Interviewer: The target is the Fe-S metabolism associated domain-containing protein from Bacteroidales, with the sequence: MKTKAIYKHQVDFIETLRELDTWVDKFNFLIDLSSLISPVCSSELIPYRIAACQSRTYFRAWSEDGLLRVDGWSNTPVQRGIVASMIKMFDHVPLSEFSTETDIFFHKNSGLINNLTPLRQEGLKEMIKRIIVLYKDTK

The starting nanobody is: QVQLVESGGGLVQAEGSLRLSCLVSGDPSNWYMIGWYRQAPGKQREFVARIFSSGVKTYADSVRGRFTISKDNSKKTLYLQMGSLQPEDTAVYYCRLFGYNAYWGQGTQVTVSS

Folding the sequences together gives this model.
Amino acid sequence: MKTKAIYKHQVDFIETLRELDTWVDKFNFLIDLSSLISPVCSSELIPYRIAACQSRTYFRAWSEDGLLRVDGWSNTPVQRGIVASMIKMFDHVPLSEFSTETDIFFHKNSGLINNLTPLRQEGLKEMIKRIIVLYKDTK
Amino acid sequence: QVQLVESGGGLVQAEGSLRLSCLVSGDPSNWYMIGWYRQAPGKQREFVARIFSSGVKTYADSVRGRFTISKDNSKKTLYLQMGSLQPEDTAVYYCRLFGYNAYWGQGTQVTVSS
Repeated sequence: MKTKAIYKHQVDFIETLRELDTWVDKFNFLIDLSSLISPVCSSELIPYRIAACQSRTYFRAWSEDGLLRVDGWSNTPVQRGIVASMIKMFDHVPLSEFSTETDIFFHKNSGLINNLTPLRQEGLKEMIKRIIVLYKDTK
Repeated sequence: QVQLVESGGGLVQAEGSLRLSCLVSGDPSNWYMIGWYRQAPGKQREFVARIFSSGVKTYADSVRGRFTISKDNSKKTLYLQMGSLQPEDTAVYYCRLFGYNAYWGQGTQVTVSS
């Protein structure tokens, strides 16, 4: 039986974080991922600020040709790495692969939330909410 | 598709040295994190060393001070310089690329005789 791409991408992320023994290593991994995002913020992101973050963080989700689309940016490397992780897991995933909110689980099983500051935790929850709201609106 | 090919393994006497190489081929977009693991007969695979794209290096306690990880981005090659080798270092050594679509090499045998 073939595994949905949305599950495979999240499992890959969880397994990678689990193999990293310390939070320093996990943060270095996120900082490395930040290189996937331009160092310059696109003006198209300005309306999509994440208000909970102290950093300048932007995140949007939309549908295009039956696909989930995800984009974002942040001025701090760790937060930009979190945004990059969201892009890698969810950008271009078929909307037909979503059934319920429980199809997004990487944050519950990776231990990631437990070691983020409260504001980064709230920022991550808002990014996930924007995907869930989009899915509910298209169903 | 990314491929990882290890080389440089072999038989070496205790206290000797050996240099492993891992050639990364295909289309690796910015190596986010790459490293070495090893597996001795009958044991679980274990971490040896890794290097982040930033240049930060981490090592397992058992090899710190004896092994050095490095990479040459122009040659797309990861290295493991192993010194002061002991029989307990005998294992198959694997290269691993971390992240999305993570990859393993096929491994290279290192045997340390006493």

Designer: Every structure and outcome here is computed, with nothing measured in a lab.

Interviewer: The first variant is F52Y. In the binder's CDR2, F52 lies against target residues D25, N28, F29 and D32. What does adding a hydroxyl do?

Designer: Predicted affinity falls sharply, and the nanobody can no longer be placed reliably. The site may lack room for the hydroxyl or a partner to bond with it.

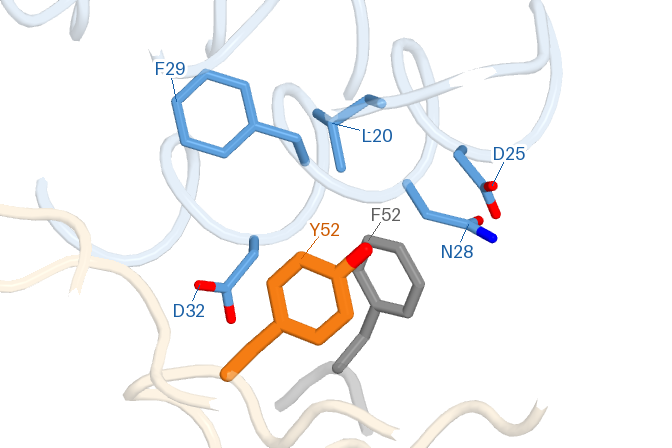
F52Y near target L20, D25, N28, F29 and D32, with the old side chain gray, the new one orange and target residues blue. Throughout, dashed lines are the polar contacts of just the one model drawn; a bond that most other predictions lack is treated as absent in the text.

Interviewer: What about F98L? That CDR3 phenylalanine rests on the target's T16 and E19.

Designer: It ranks higher and becomes the running best. L98 keeps the E19 contact, and the nanobody shifts: its W31 meets target F29 and L33, and its Y37 presses against E19. Binder S53 loses a hydrogen bond to target D32, and binder Y100 leaves target F13 and L33. The smaller leucine may let the whole face settle more favorably.

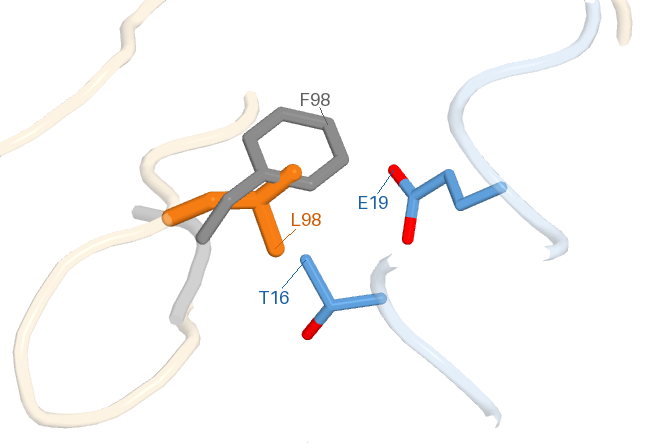
F98L beside target T16 and E19.

Interviewer: With F98L carried forward, next is R50Y+L98H. R50 in CDR2 touches target L20 and forms a salt bridge with D25, while L98 meets E19.

Designer: That is a large predicted loss, with no dependable binding position. Losing the salt bridge could explain it, as could the more polar residue at 98, but this pair cannot separate them.

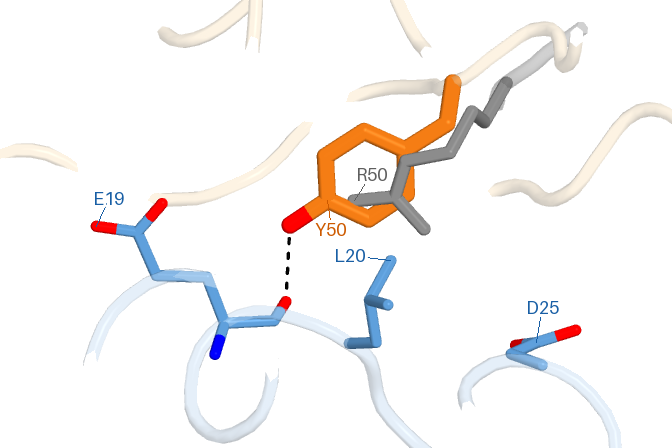
R50Y with target E19, L20 and D25.

Interviewer: F52L+L98A shrinks both the ring lying across target D25, N28, F29 and D32 and the leucine on E19. How does it fare?

Designer: It is expected to be a much weaker binder. L52 reaches only F29 and D32, and A98 just grazes T16 and E19. As the nanobody moves, its W31 leaves target F29 and L33, its M33 trades L20 for T16 and E19, and its Y32 picks up F29. Together, the smaller side chains probably fill the interface too poorly.

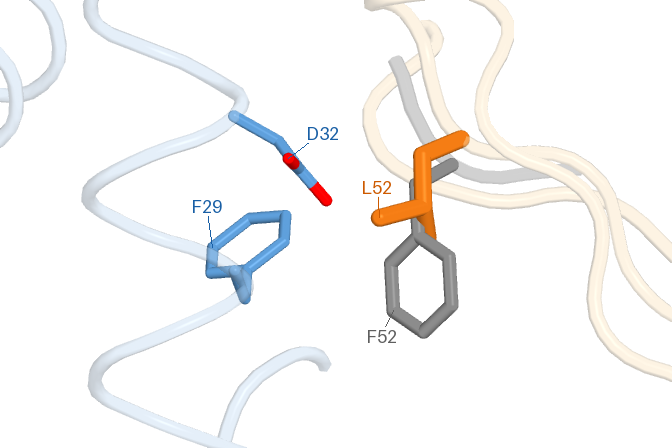
F52L with target F29 and D32, the old binder laid onto the new pose.

Interviewer: And T58I+R96K? T58 in CDR2 touches and hydrogen-bonds to target D25, and R96 in CDR3 makes a salt bridge with E19.

Designer: It ranks far lower, and its placement is uncertain. Isoleucine lacks threonine's hydroxyl, while lysine keeps the charge without arginine's reach or broad bonding head. Either could loosen the hold on those acidic residues.

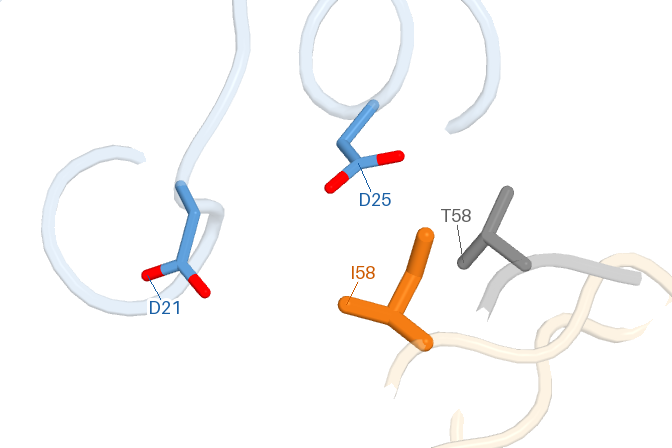
T58I near target D21 and D25.

Interviewer: W31V changes a CDR1 tryptophan that covers target F29, L33 and L36. What happens?

Designer: Predicted affinity drops steeply, leaving no trustworthy contacts to read. With the rest of this design as it stands, valine may cover too little of that hydrophobic patch.

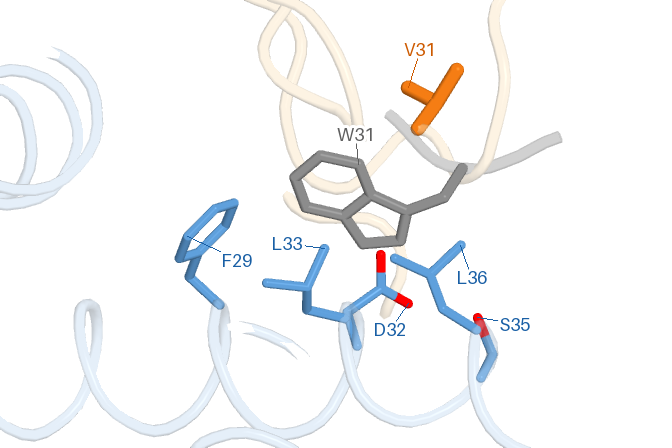
W31V with target F29, D32, L33, S35 and L36.

Interviewer: L98V shortens the leucine against target E19. How does that compare?

Designer: Far below the running best, with no settled docking. Valine branches close to the backbone and reaches less far, so it may not fill the same space.

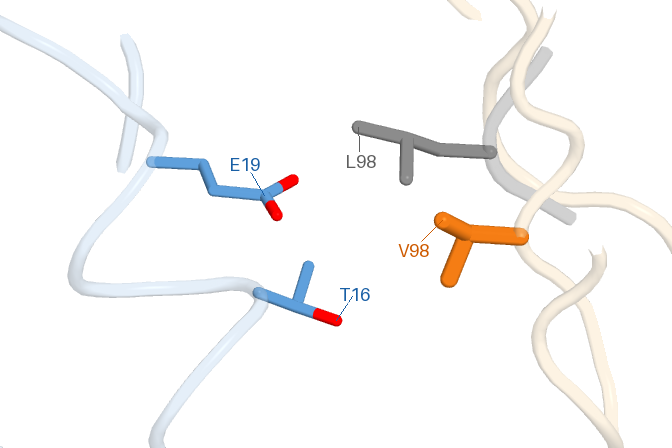
L98V beside target T16 and E19.

Interviewer: F52T puts a small polar residue where the ring meets target D25, N28, F29 and D32. Does that suit those mostly polar neighbors?

Designer: It gives a large predicted loss and no clear binding arrangement. Even polar residues have carbon surfaces, and a broad ring probably covers them better than threonine.

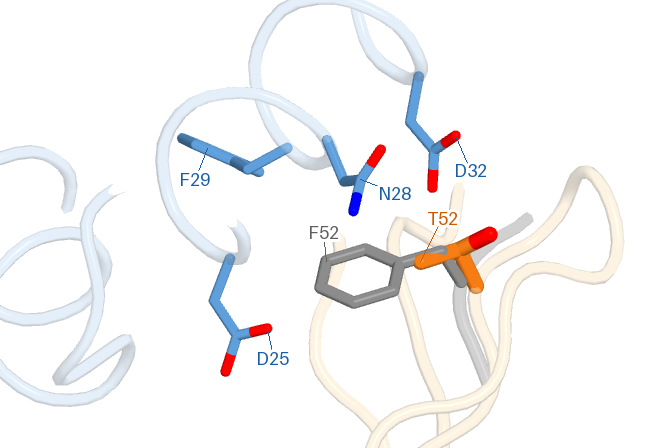
F52T laid onto the earlier design's pose, with target D25, N28, F29 and D32.

Interviewer: Next is S53Y+R96Y. S53 in CDR2 touches target D32 and makes a backbone hydrogen bond with it, and R96 pairs with E19.

Designer: A much weaker binder is expected, and the complex is poorly defined. Tyrosine might crowd D32 at position 53, and at 96 it cannot supply the salt bridge. Either or both could be responsible.

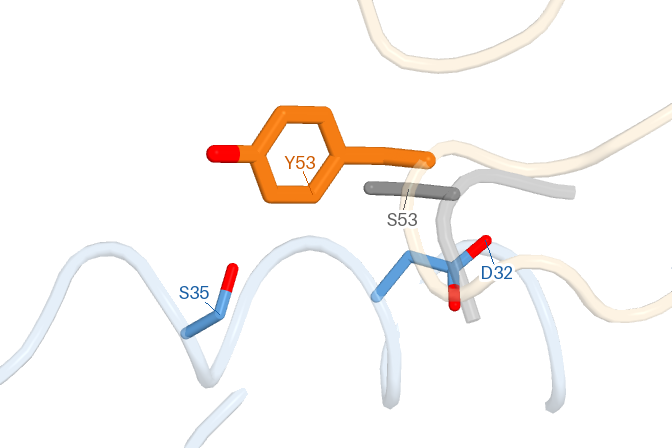
S53Y near target D32 and S35.

Interviewer: What does M33D do? This CDR1 methionine sits against target L20 and F29.

Designer: It ranks far lower, without a reliable fit. Aspartate brings a negative charge to a hydrophobic contact on an otherwise acidic face, which is likely unfavorable on both counts.

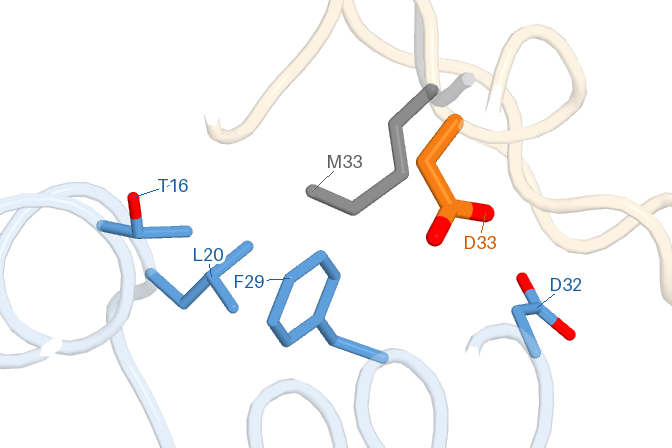
M33D with target T16, L20, F29 and D32.

Interviewer: Now R50Y comes alone, replacing the arginine on target L20 and D25.

Designer: Predicted affinity again falls a long way, and the position on the target is unresolved. So R50Y is damaging even without L98H, probably because tyrosine cannot replace the charge pairing with D25.

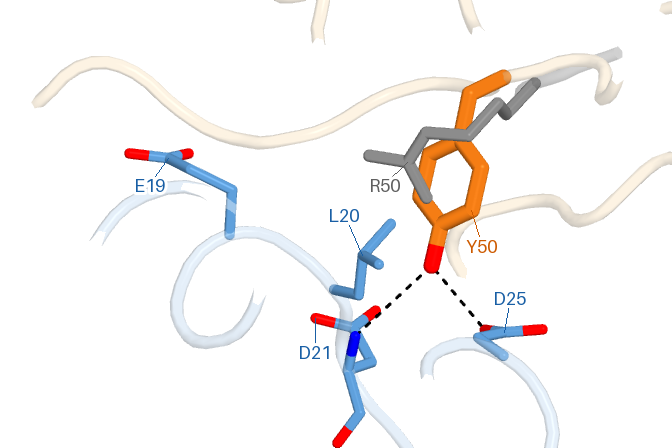
R50Y with target E19, L20, D21 and D25.

Interviewer: How about F52G+R96M, changing the ring over target D25, N28, F29 and D32 along with the arginine paired to E19?

Designer: The predicted loss is large, and no credible docking emerges. Glycine has no side chain and methionine no charge, so two likely anchors disappear together.

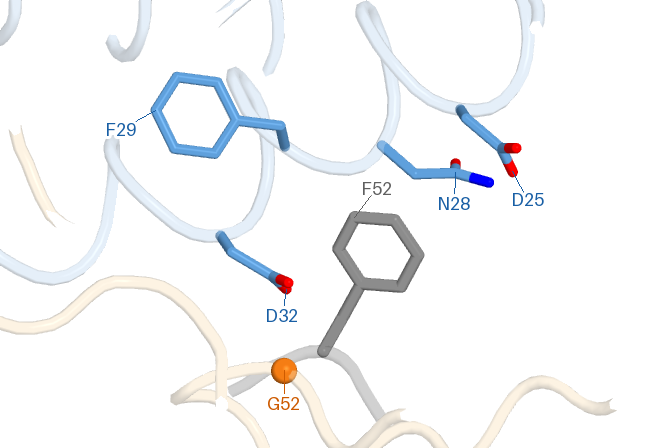
F52G with target D25, N28, F29 and D32.

Interviewer: L98I keeps the size of the residue on target E19 but moves its branch. Does that matter?

Designer: Yes, it ranks far lower and cannot be placed with confidence. Isoleucine and valine both branch next to the backbone, which suggests that shape matters here as well as size.

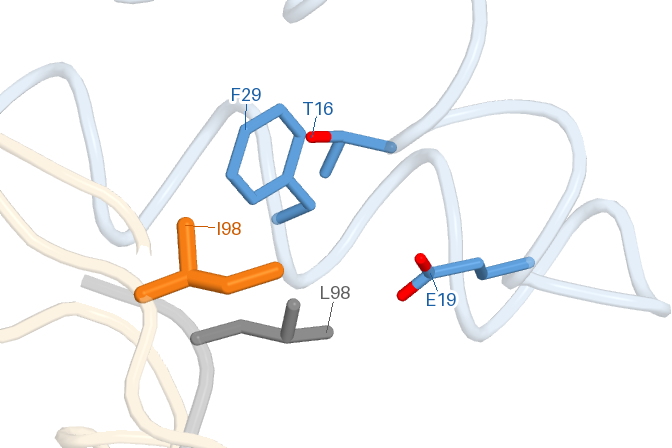
L98I near target T16, E19 and F29.

Interviewer: F52Q+S53N puts amides at neighboring positions. Both old residues touch target D32, and F52 also spans D25, N28 and F29.

Designer: This variant is expected to bind much more weakly. Its contacts are too uncertain to interpret, but potential hydrogen bonds seem not to compensate for the ring. The effect of S53N itself is unknown.

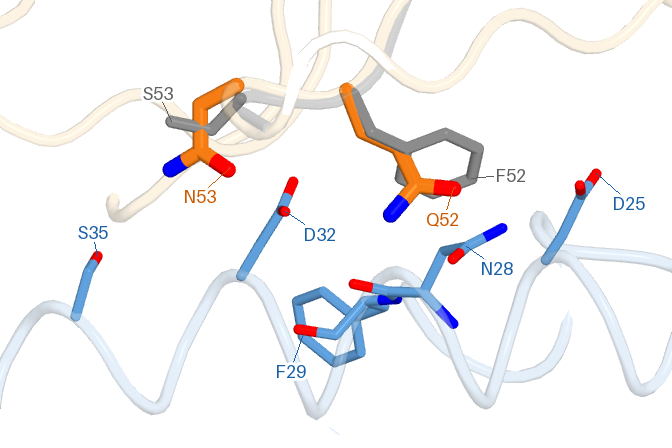
F52Q+S53N laid onto the earlier design's pose, with target D25, N28, F29, D32 and S35.

Interviewer: And F52S alone, on that same target stretch from D25 to D32?

Designer: Another steep fall in predicted affinity, with no definite placement. Like threonine, serine probably leaves that helical surface uncovered.

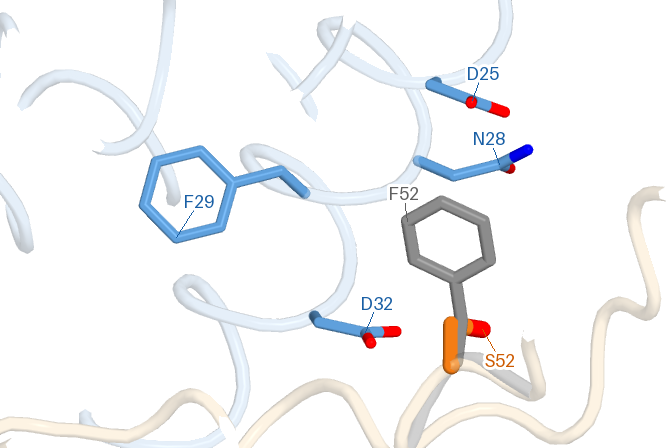
F52S laid onto the earlier design's pose, with target D25, N28, F29 and D32.

Interviewer: What about W31V+Y100F? W31 lies on target F29, L33 and L36, while Y100 in CDR3 only brushes K88.

Designer: That is a predicted gain, and it becomes the running best. V31 touches target D32, L33 and L36, and F100 rests against L33 and K88. W31V alone ranks far lower, so Y100F changes how it is tolerated. Removing the hydroxyl may let the ring settle against L33 and make up for the missing tryptophan. Without a variant carrying Y100F and keeping W31, it is unclear whether valine adds anything.

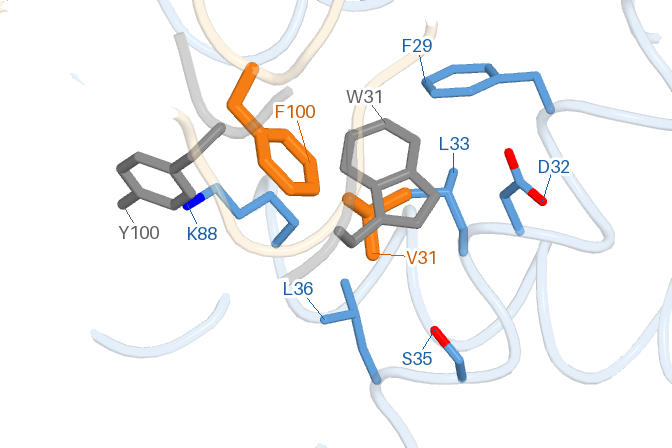
W31V+Y100F with target F29, D32, L33, S35, L36 and K88.

Interviewer: Which design is best overall?

Designer: The one carrying W31V+F98L+Y100F. It ranks far above the start, and its predicted interface is moderately confident. Its sequence is: QVQLVESGGGLVQAEGSLRLSCLVSGDPSNVYMIGWYRQAPGKQREFVARIFSSGVKTYADSVRGRFTISKDNSKKTLYLQMGSLQPEDTAVYYCRLLGFNAYWGQGTQVTVSS

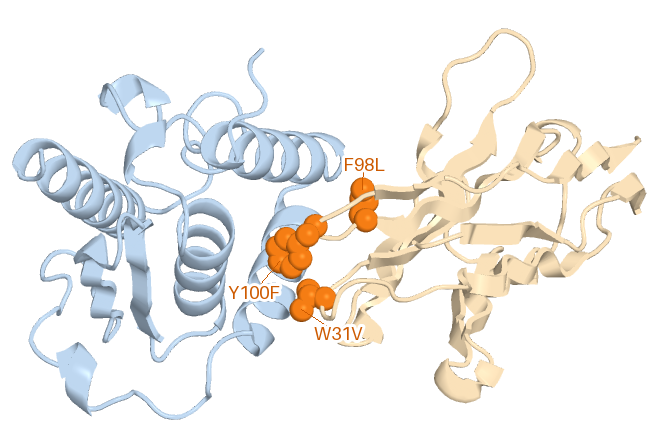
The final complex, with the target pale blue, the binder pale orange and side chains that differ from the start as orange spheres.

Interviewer: What does this target want from a binder?

Designer: The predictions favor charged and hydrogen-bonding partners for its acidic residues: binder R50 and T58 for D25, R96 and framework Y37 for E19, and backbone hydrogen bonds between S53 and S54 and target D32. Of these, only R50 is tested by a single change.

They also favor closely fitted hydrophobic side chains: phenylalanine at 52 across target D25, N28, F29 and D32, methionine at 33 on L20 and F29, leucine at 98 beside E19, and V31 together with F100 around target L33.

They disfavor a hydroxyl on the ring at 52 or a small polar replacement, aspartate at 33, tyrosine at 50, valine or isoleucine at 98, and valine at 31 while 100 remains tyrosine.